The target is the thioredoxin-like fold domain-containing protein from Vairimorpha.

Target sequence: MFTRKSDCTTFDKVKSYVEKLNEDVLLIFGSTKCPPCRELSRFLDNYNTEKEFVIIDLKKPDFKDMDICREKYGLTAFPTYIVVDKDMNKKIMEIGYKGEEYFEKFINTHFK

Starting minibinder: QSMLEMMIDTTVKMSAQAHFQLIMADDREKKNRDKDPAIAARAKALMAELRIIIPILKRPIDPLFRIKRGIEAATGTGPAARRARNQ

Predicted complex (target, then binder):
């Protein structure tokens, strides 16, 4: 079972949450106005897996610190997946939603 | 196979980048509408261009995936085939 958190509105809230978890997490950057982001969201709403990991959804407009994250992580696309460690350092970045098969491959590569 | 996966990756990345630029231009238009109307007007013009280009960039995505599934079915490869062999 994976955890999906969508209520972090600031980067400081994301940092605090990730620090408490003390593990790698998946950040998904997007926008409610982005159709591929909505497609990804619909997939995740119905996704079942035995893997335990954490997704943090960071979508405009609710997430207010997109400019900070753009500068810190070099964002150029929506959606963008970023695996971060407990100190918020980027380990890997993947651009674009390529459907269920590619998403599962990405998760299996980077999470237990 | 490798070329097809590269075509899919490139096409999806271009679409994702275009959507990002559209969202950023929208944000820039709103932030500057009252403060710098010339910047807002240029952002609005970019949004209009991106709205034309995005459907064009996305058009090949579904056909590319259909080609991939067809090859996987013909060669016994892909997720369904792997699951069947592992049972």
């Amino acid at each position: 079972m994976f955890t999906r958190k969508s209520d972090c509105t600031t980067f400081d809230k994301v940092k605090s949450y990730v620090e408490k978890l003390n593990e790698d997490v998946l950040l998904i950057f997007g926008s409610t106005k982005c159709p591929p982001c909505r497609e990804l969201s619909r997939f995740l709403d119905n996704y079942n897996t035995e893997k335990e990991f954490v997704i943090i959804d960071l979508k405009k407009p609710d997430f207010k610190d997109m400019d900070i994250c753009r500068e810190k992580y070099g964002l150029t696309a929506f959606p963008t997946y970023i695996v971060v460690d407990k100190d918020m350092n980027k380990k890997i970045m993947e651009i674009g939603y390529k459907g269920e098969e590619y998403f599962e491959k990405f998760i299996n590569t980077h999470f237990k | 196979q490798s070329m097809l996966e590269m075509m899919i990756d490139t096409t999806v990345k271009m679409s994702a980048q275009a959507h990002f630029q559209l969202i950023m231009a929208d944000d820039r238009e709103k932030k500057n509408r009252d403060k710098d109307p010339a910047i807002a007007a240029r952002a609005k013009a970019l949004m209009a261009e991106l709205r034309i280009i995005i459907p064009i960039l996305k058009r090949p995505i579904d056909p590319l995936f259909r080609i991939k599934r067809g090859i996987e079915a013909a060669t016994g490869t892909g997720p369904a085939a792997r699951r069947a062999r592992n049972q």

Every structure and binding effect described here is computed, and none has been measured.

We begin by giving the binder glutamine in place of Glu5, lysine in place of Asp9, isoleucine in place of Asp26 and arginine in place of Lys68. Predicted affinity falls sharply against the starting design, our reference, and no reliable complex emerges. The two aspartates had formed salt bridges with the target's Lys98 and Lys33, so losing their charges is a plausible cause.

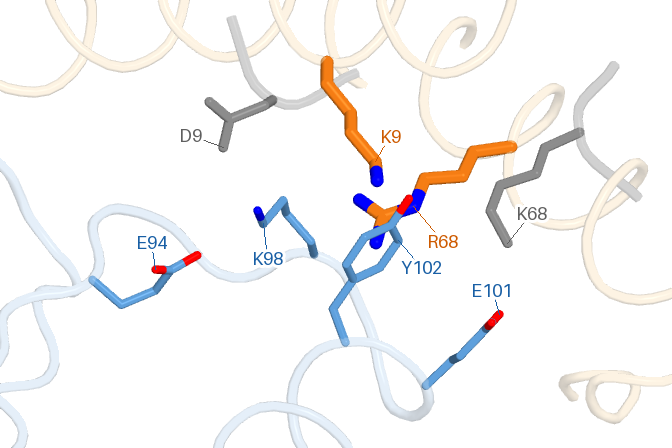
Arginine for Lys68 and lysine for Asp9, overlaid on the earlier pose near target Lys98 and Glu101, with old side chains gray, new ones orange and target residues blue. Dashes in these pictures mark polar contacts in a single prediction; the text follows the consensus of the predictions, so the two can differ.

Round two puts glutamine in place of Val12, arginine in place of Ala16, methionine in place of His19 and tryptophan in place of Asp26. The predicted loss is large, with no convincing pose. The binder's Ala16 had made a backbone hydrogen bond with target Phe78, and such a close approach may leave no room for arginine.

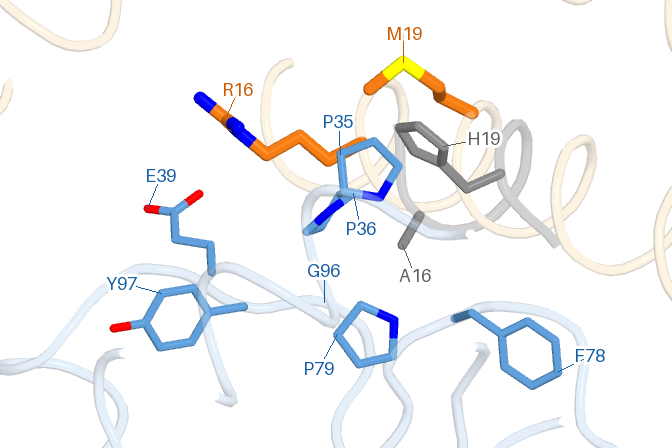
Arginine for Ala16 and methionine for His19, overlaid on the earlier pose near target Pro35, Pro36 and Phe78.

Next comes aspartate in place of Glu5, which is expected to enhance affinity. Glutamate only grazed the target's Tyr102, whereas the shorter acid hydrogen-bonds to it. That apparently outweighs losing the binder's Met24 packing and its Lys68 salt bridge. This design becomes the reference.

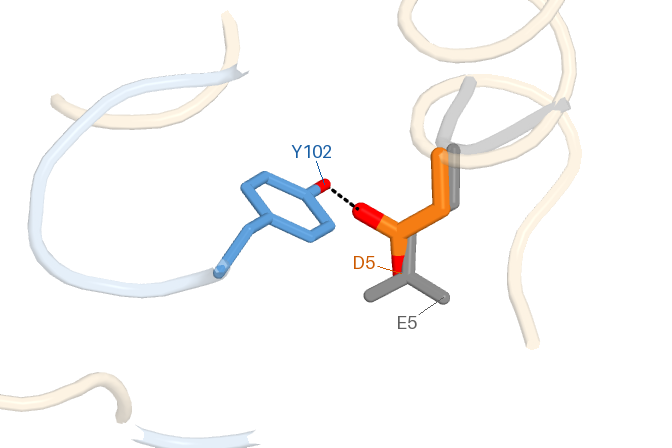
Aspartate for Glu5, beside target Tyr102.

With asparagine in place of His19, the binder is predicted to bind more weakly. Histidine rested against the target's Cys34 and Pro36, while asparagine only brushes that region and seems too short to cover it.

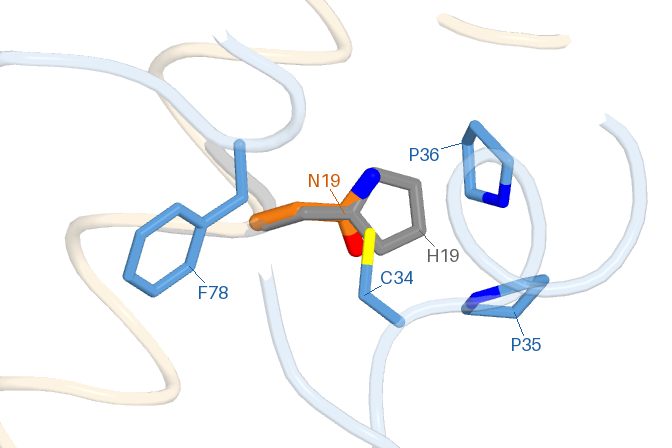
Asparagine for His19, near target Cys34, Pro35, Pro36 and Phe78.

Round five tries lysine in place of Arg51, and predicted binding is essentially unchanged. Neither side chain, on the binder's second helix, keeps contact with the target. Arginine stays.

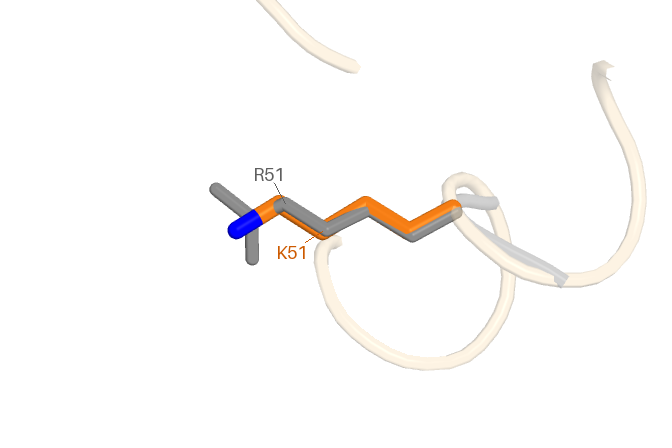
Lysine for Arg51, with no target residue close enough to draw.

Now take tyrosine in place of Ser15, serine in place of Ala16, lysine in place of Gln17 and glutamine in place of His19. Predicted affinity rises. Tyrosine lies against target Pro36, where Ser15 had no lasting contact, and aromatic rings generally pair well with proline. Serine preserves the backbone bond to target Phe78, lysine firms up a glancing contact with target Thr76, and glutamine covers target Pro35 and Pro36. We cannot credit any one mutation, and all four enter the reference.

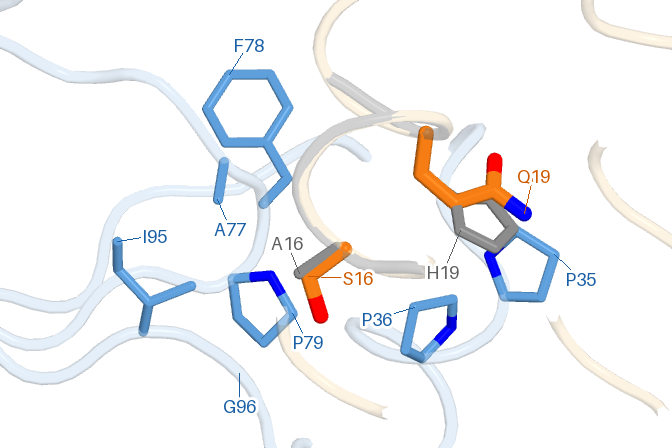
Serine for Ala16 and glutamine for His19, near target Pro35, Pro36 and Phe78.

Round seven brings serine in place of Asp5, glutamine in place of Asp9, arginine in place of Ser16 and asparagine in place of Ile23. Predicted binding is greatly reduced, and the binder cannot be placed with confidence. Its Ile23 had nestled among the target's Ser31, Lys33, Cys34, Lys60 and Phe78, where a polar amide may fit poorly. Crowding at binder position 16 is again a suspect.

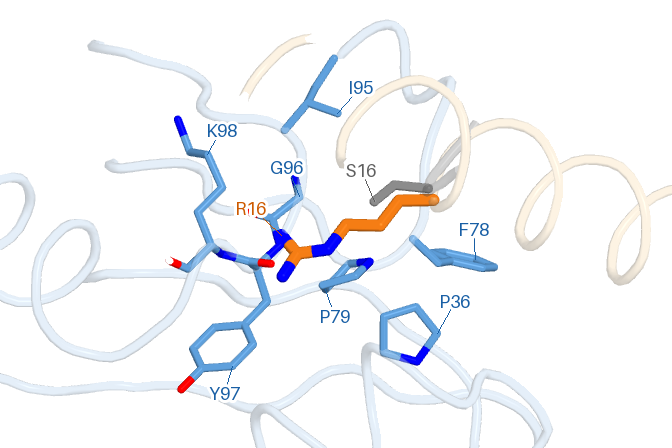
Arginine for Ser16, overlaid on the earlier pose near target Phe78, Pro79 and Gly96.

Valine in place of Ile67 leaves predicted affinity about level. This second-helix position has no persistent target contact before or after, and the reference stands.

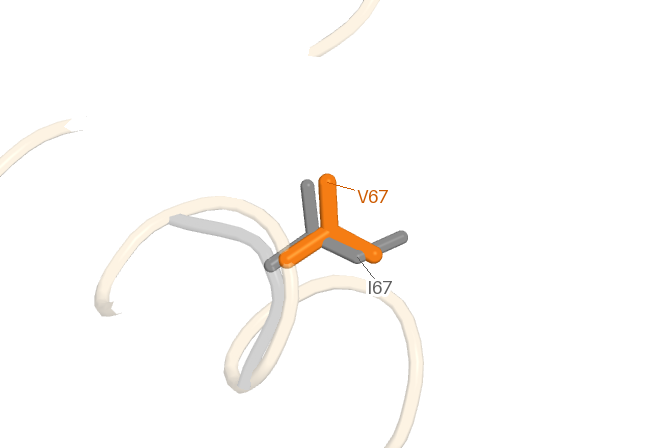
Valine for Ile67, with no target residue near enough to show.

Round nine combines tryptophan in place of Tyr15, glutamine in place of Lys17, leucine in place of Asp27 and glutamate in place of Arg83. Predicted affinity drops steeply, leaving no trustworthy pose. The binder's Asp27 and Arg83 had paired with target Lys60 and Glu104, so removing one charge and reversing the other may contribute.

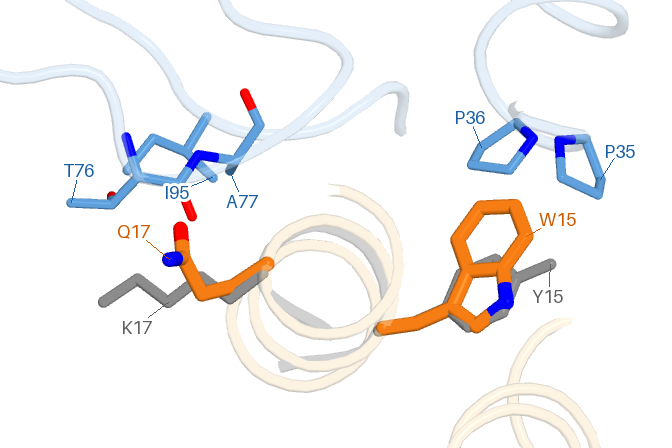
Tryptophan for Tyr15 and glutamine for Lys17, overlaid on the earlier pose near target Pro36 and Thr76.

Then we have tyrosine in place of Asp9, glutamine in place of Lys17, methionine in place of Ile23 and leucine in place of Arg83. Together they are expected to reduce affinity greatly. With no dependable complex to inspect, we can only infer that the target's Lys98 and Glu104 miss their charged partners.

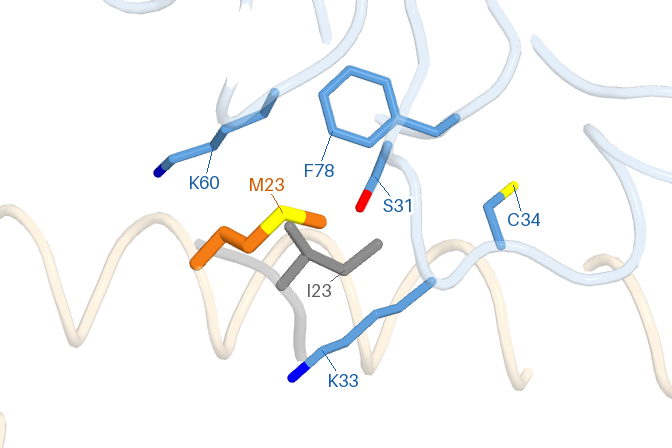
Methionine for Ile23, among target Ser31, Lys33, Cys34, Lys60 and Phe78.

Round eleven has tyrosine in place of Gln19, methionine in place of Phe20, alanine in place of Asp27 and lysine in place of Pro79. Predicted binding is reduced. Methionine reaches the same target residues as phenylalanine, but tyrosine leaves target Pro36 and lysine gives up proline's packing against target Glu101. Alanine cannot form the salt bridge to target Lys60, and the bridge from binder Lys31 to target Asp67 also disappears. New packing elsewhere apparently does not compensate.

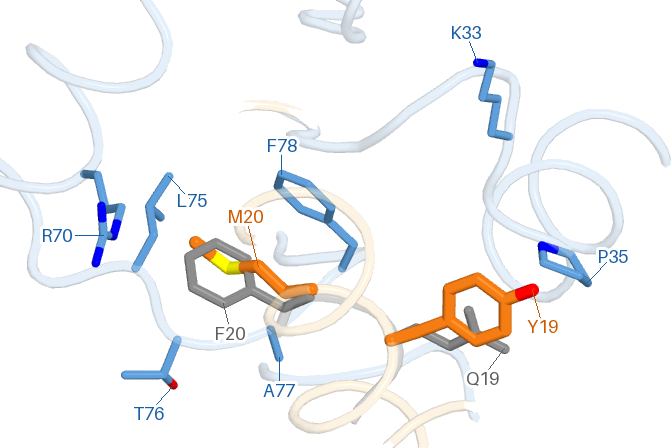
Methionine for Phe20 and tyrosine for Gln19, near target Pro35, Arg70, Leu75 and Phe78.

Consider isoleucine in place of Ser16, tyrosine in place of Phe20, arginine in place of Lys31 and lysine in place of Pro79. This design is predicted to bind far more weakly, with no credible pose. Isoleucine branches close to the main chain and could disrupt the backbone bond that serine made with target Phe78.

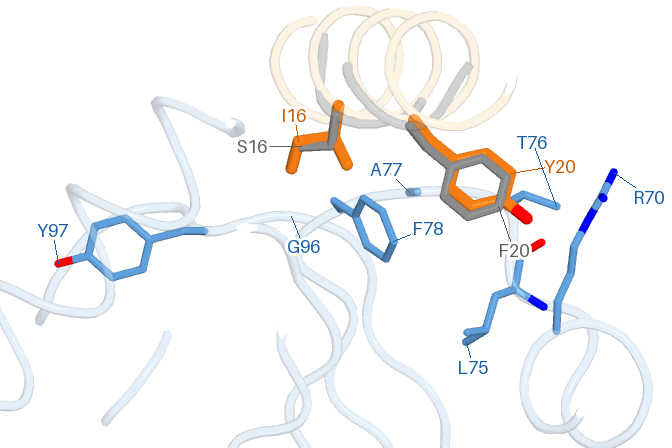
Tyrosine for Phe20 and isoleucine for Ser16, overlaid on the earlier pose near target Leu75, Phe78 and Gly96.

In round thirteen, lysine in place of Arg82 makes no appreciable difference to predicted binding. The third-helix arginine only skimmed target Glu101 and lysine holds no contact, so little seems at stake. We keep the reference.

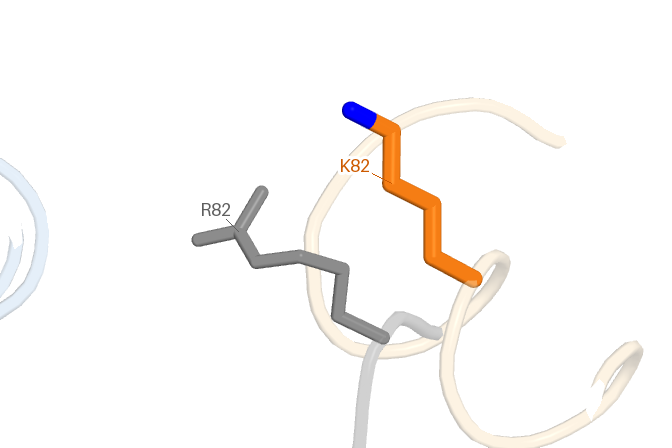
Lysine for Arg82, with the old binder overlaid on the new pose and no target residue in range.

The next round puts leucine in place of Asp9, aspartate in place of Lys13, serine in place of Lys17 and phenylalanine in place of Ile23. A large predicted loss follows, and the pose is uncertain. The binder's lysines had lain against target Ile95 and Thr76, which shorter side chains may not reach. Leucine cannot pair with the charge of target Lys98, and phenylalanine may overfill isoleucine's niche.

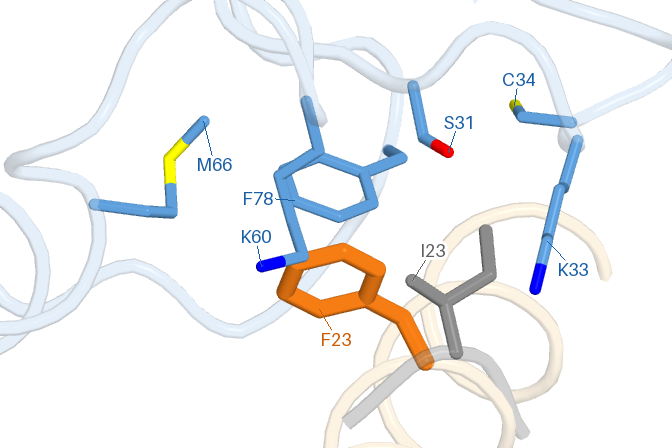
Phenylalanine for Ile23, overlaid on the earlier pose near target Cys34, Lys60 and Phe78.

Round fifteen uses alanine in place of Val12, alanine in place of Lys17, tyrosine in place of Phe20 and arginine in place of Lys31. Predicted affinity falls. The alanines lose packing against target Gly96 and Thr76. Tyrosine gains a hydrogen bond to the backbone of target Leu75 but leaves target Arg70, while arginine keeps the bridge to target Asp67. Thinner packing may explain the loss. The same tyrosine and arginine appeared in round twelve, so their yielding a pose here adds to the suspicion of that round's isoleucine.

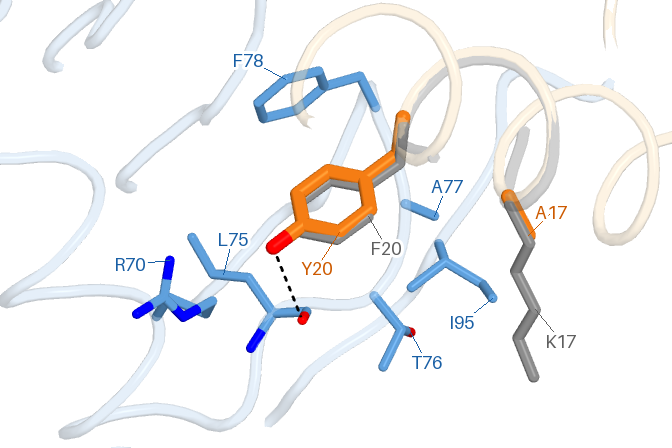
Tyrosine for Phe20 and alanine for Lys17, near target Arg70, Leu75 and Thr76.

Round sixteen introduces leucine in place of Asp5, tryptophan in place of Ser16, arginine in place of Met24 and histidine in place of Arg83. Predicted binding is much reduced, without a reliable complex. Tryptophan probably cannot fit where serine approached target Phe78, and leucine cannot supply the hydrogen bond to target Tyr102.

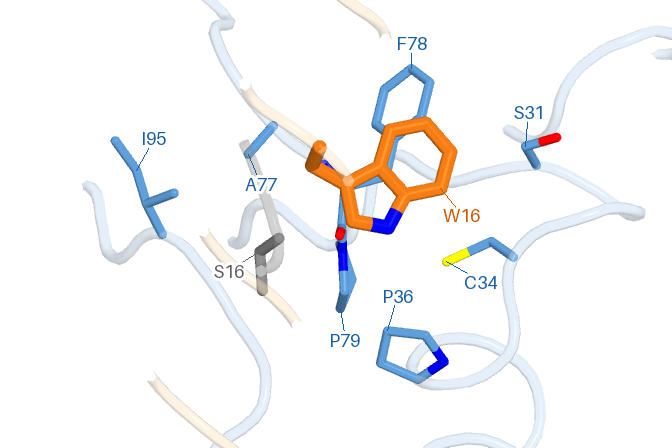
Tryptophan for Ser16, near target Pro36, Phe78 and Pro79.

The best design overall is therefore the reference from round six. It carries Asp5, Tyr15, Ser16, Lys17 and Gln19, has a confidently modelled interface, and is predicted to bind more tightly than the starting design.

Final sequence: QSMLDMMIDTTVKMYSKAQFQLIMADDREKKNRDKDPAIAARAKALMAELRIIIPILKRPIDPLFRIKRGIEAATGTGPAARRARNQ

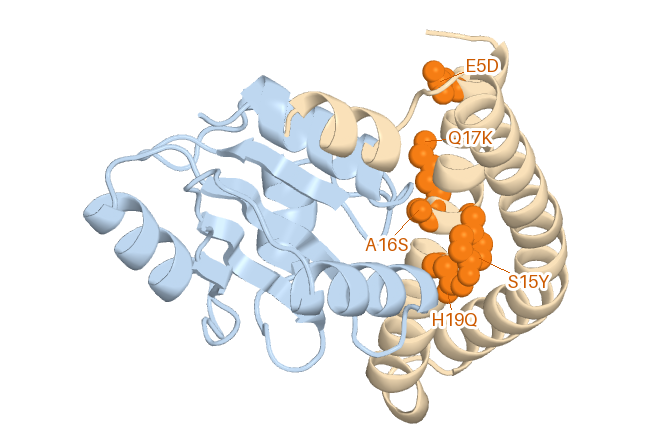
The final complex, with the target pale blue, the binder pale orange and side chains that differ from the start as orange spheres.

So what does this target want? The predictions favor an interface carried mainly by the binder's first helix. Its hydrophobic Val12 meets target Gly96 and Lys98, while its Phe20 and Ile23 both lie against target Phe78. Binder position 16 does best small, as alanine or serine. Aspartate is preferred to glutamate at position 5, and histidine or glutamine at position 19 covers target Pro36 better than asparagine. Tyr15 and Lys17 add packing, though their support comes from a combined change.

Around that core, the predictions favor complementary charges: binder Asp9, Asp26 and Asp27 facing target Lys98, Lys33 and Lys60, and binder Lys31 and Arg83 facing target Asp67 and Glu104. They argue against bulk at position 16, trimming the packing side chains and stripping these salt bridges, although those warnings rest mostly on rounds with several mutations. Conservative swaps away from the interface offer no predicted gain.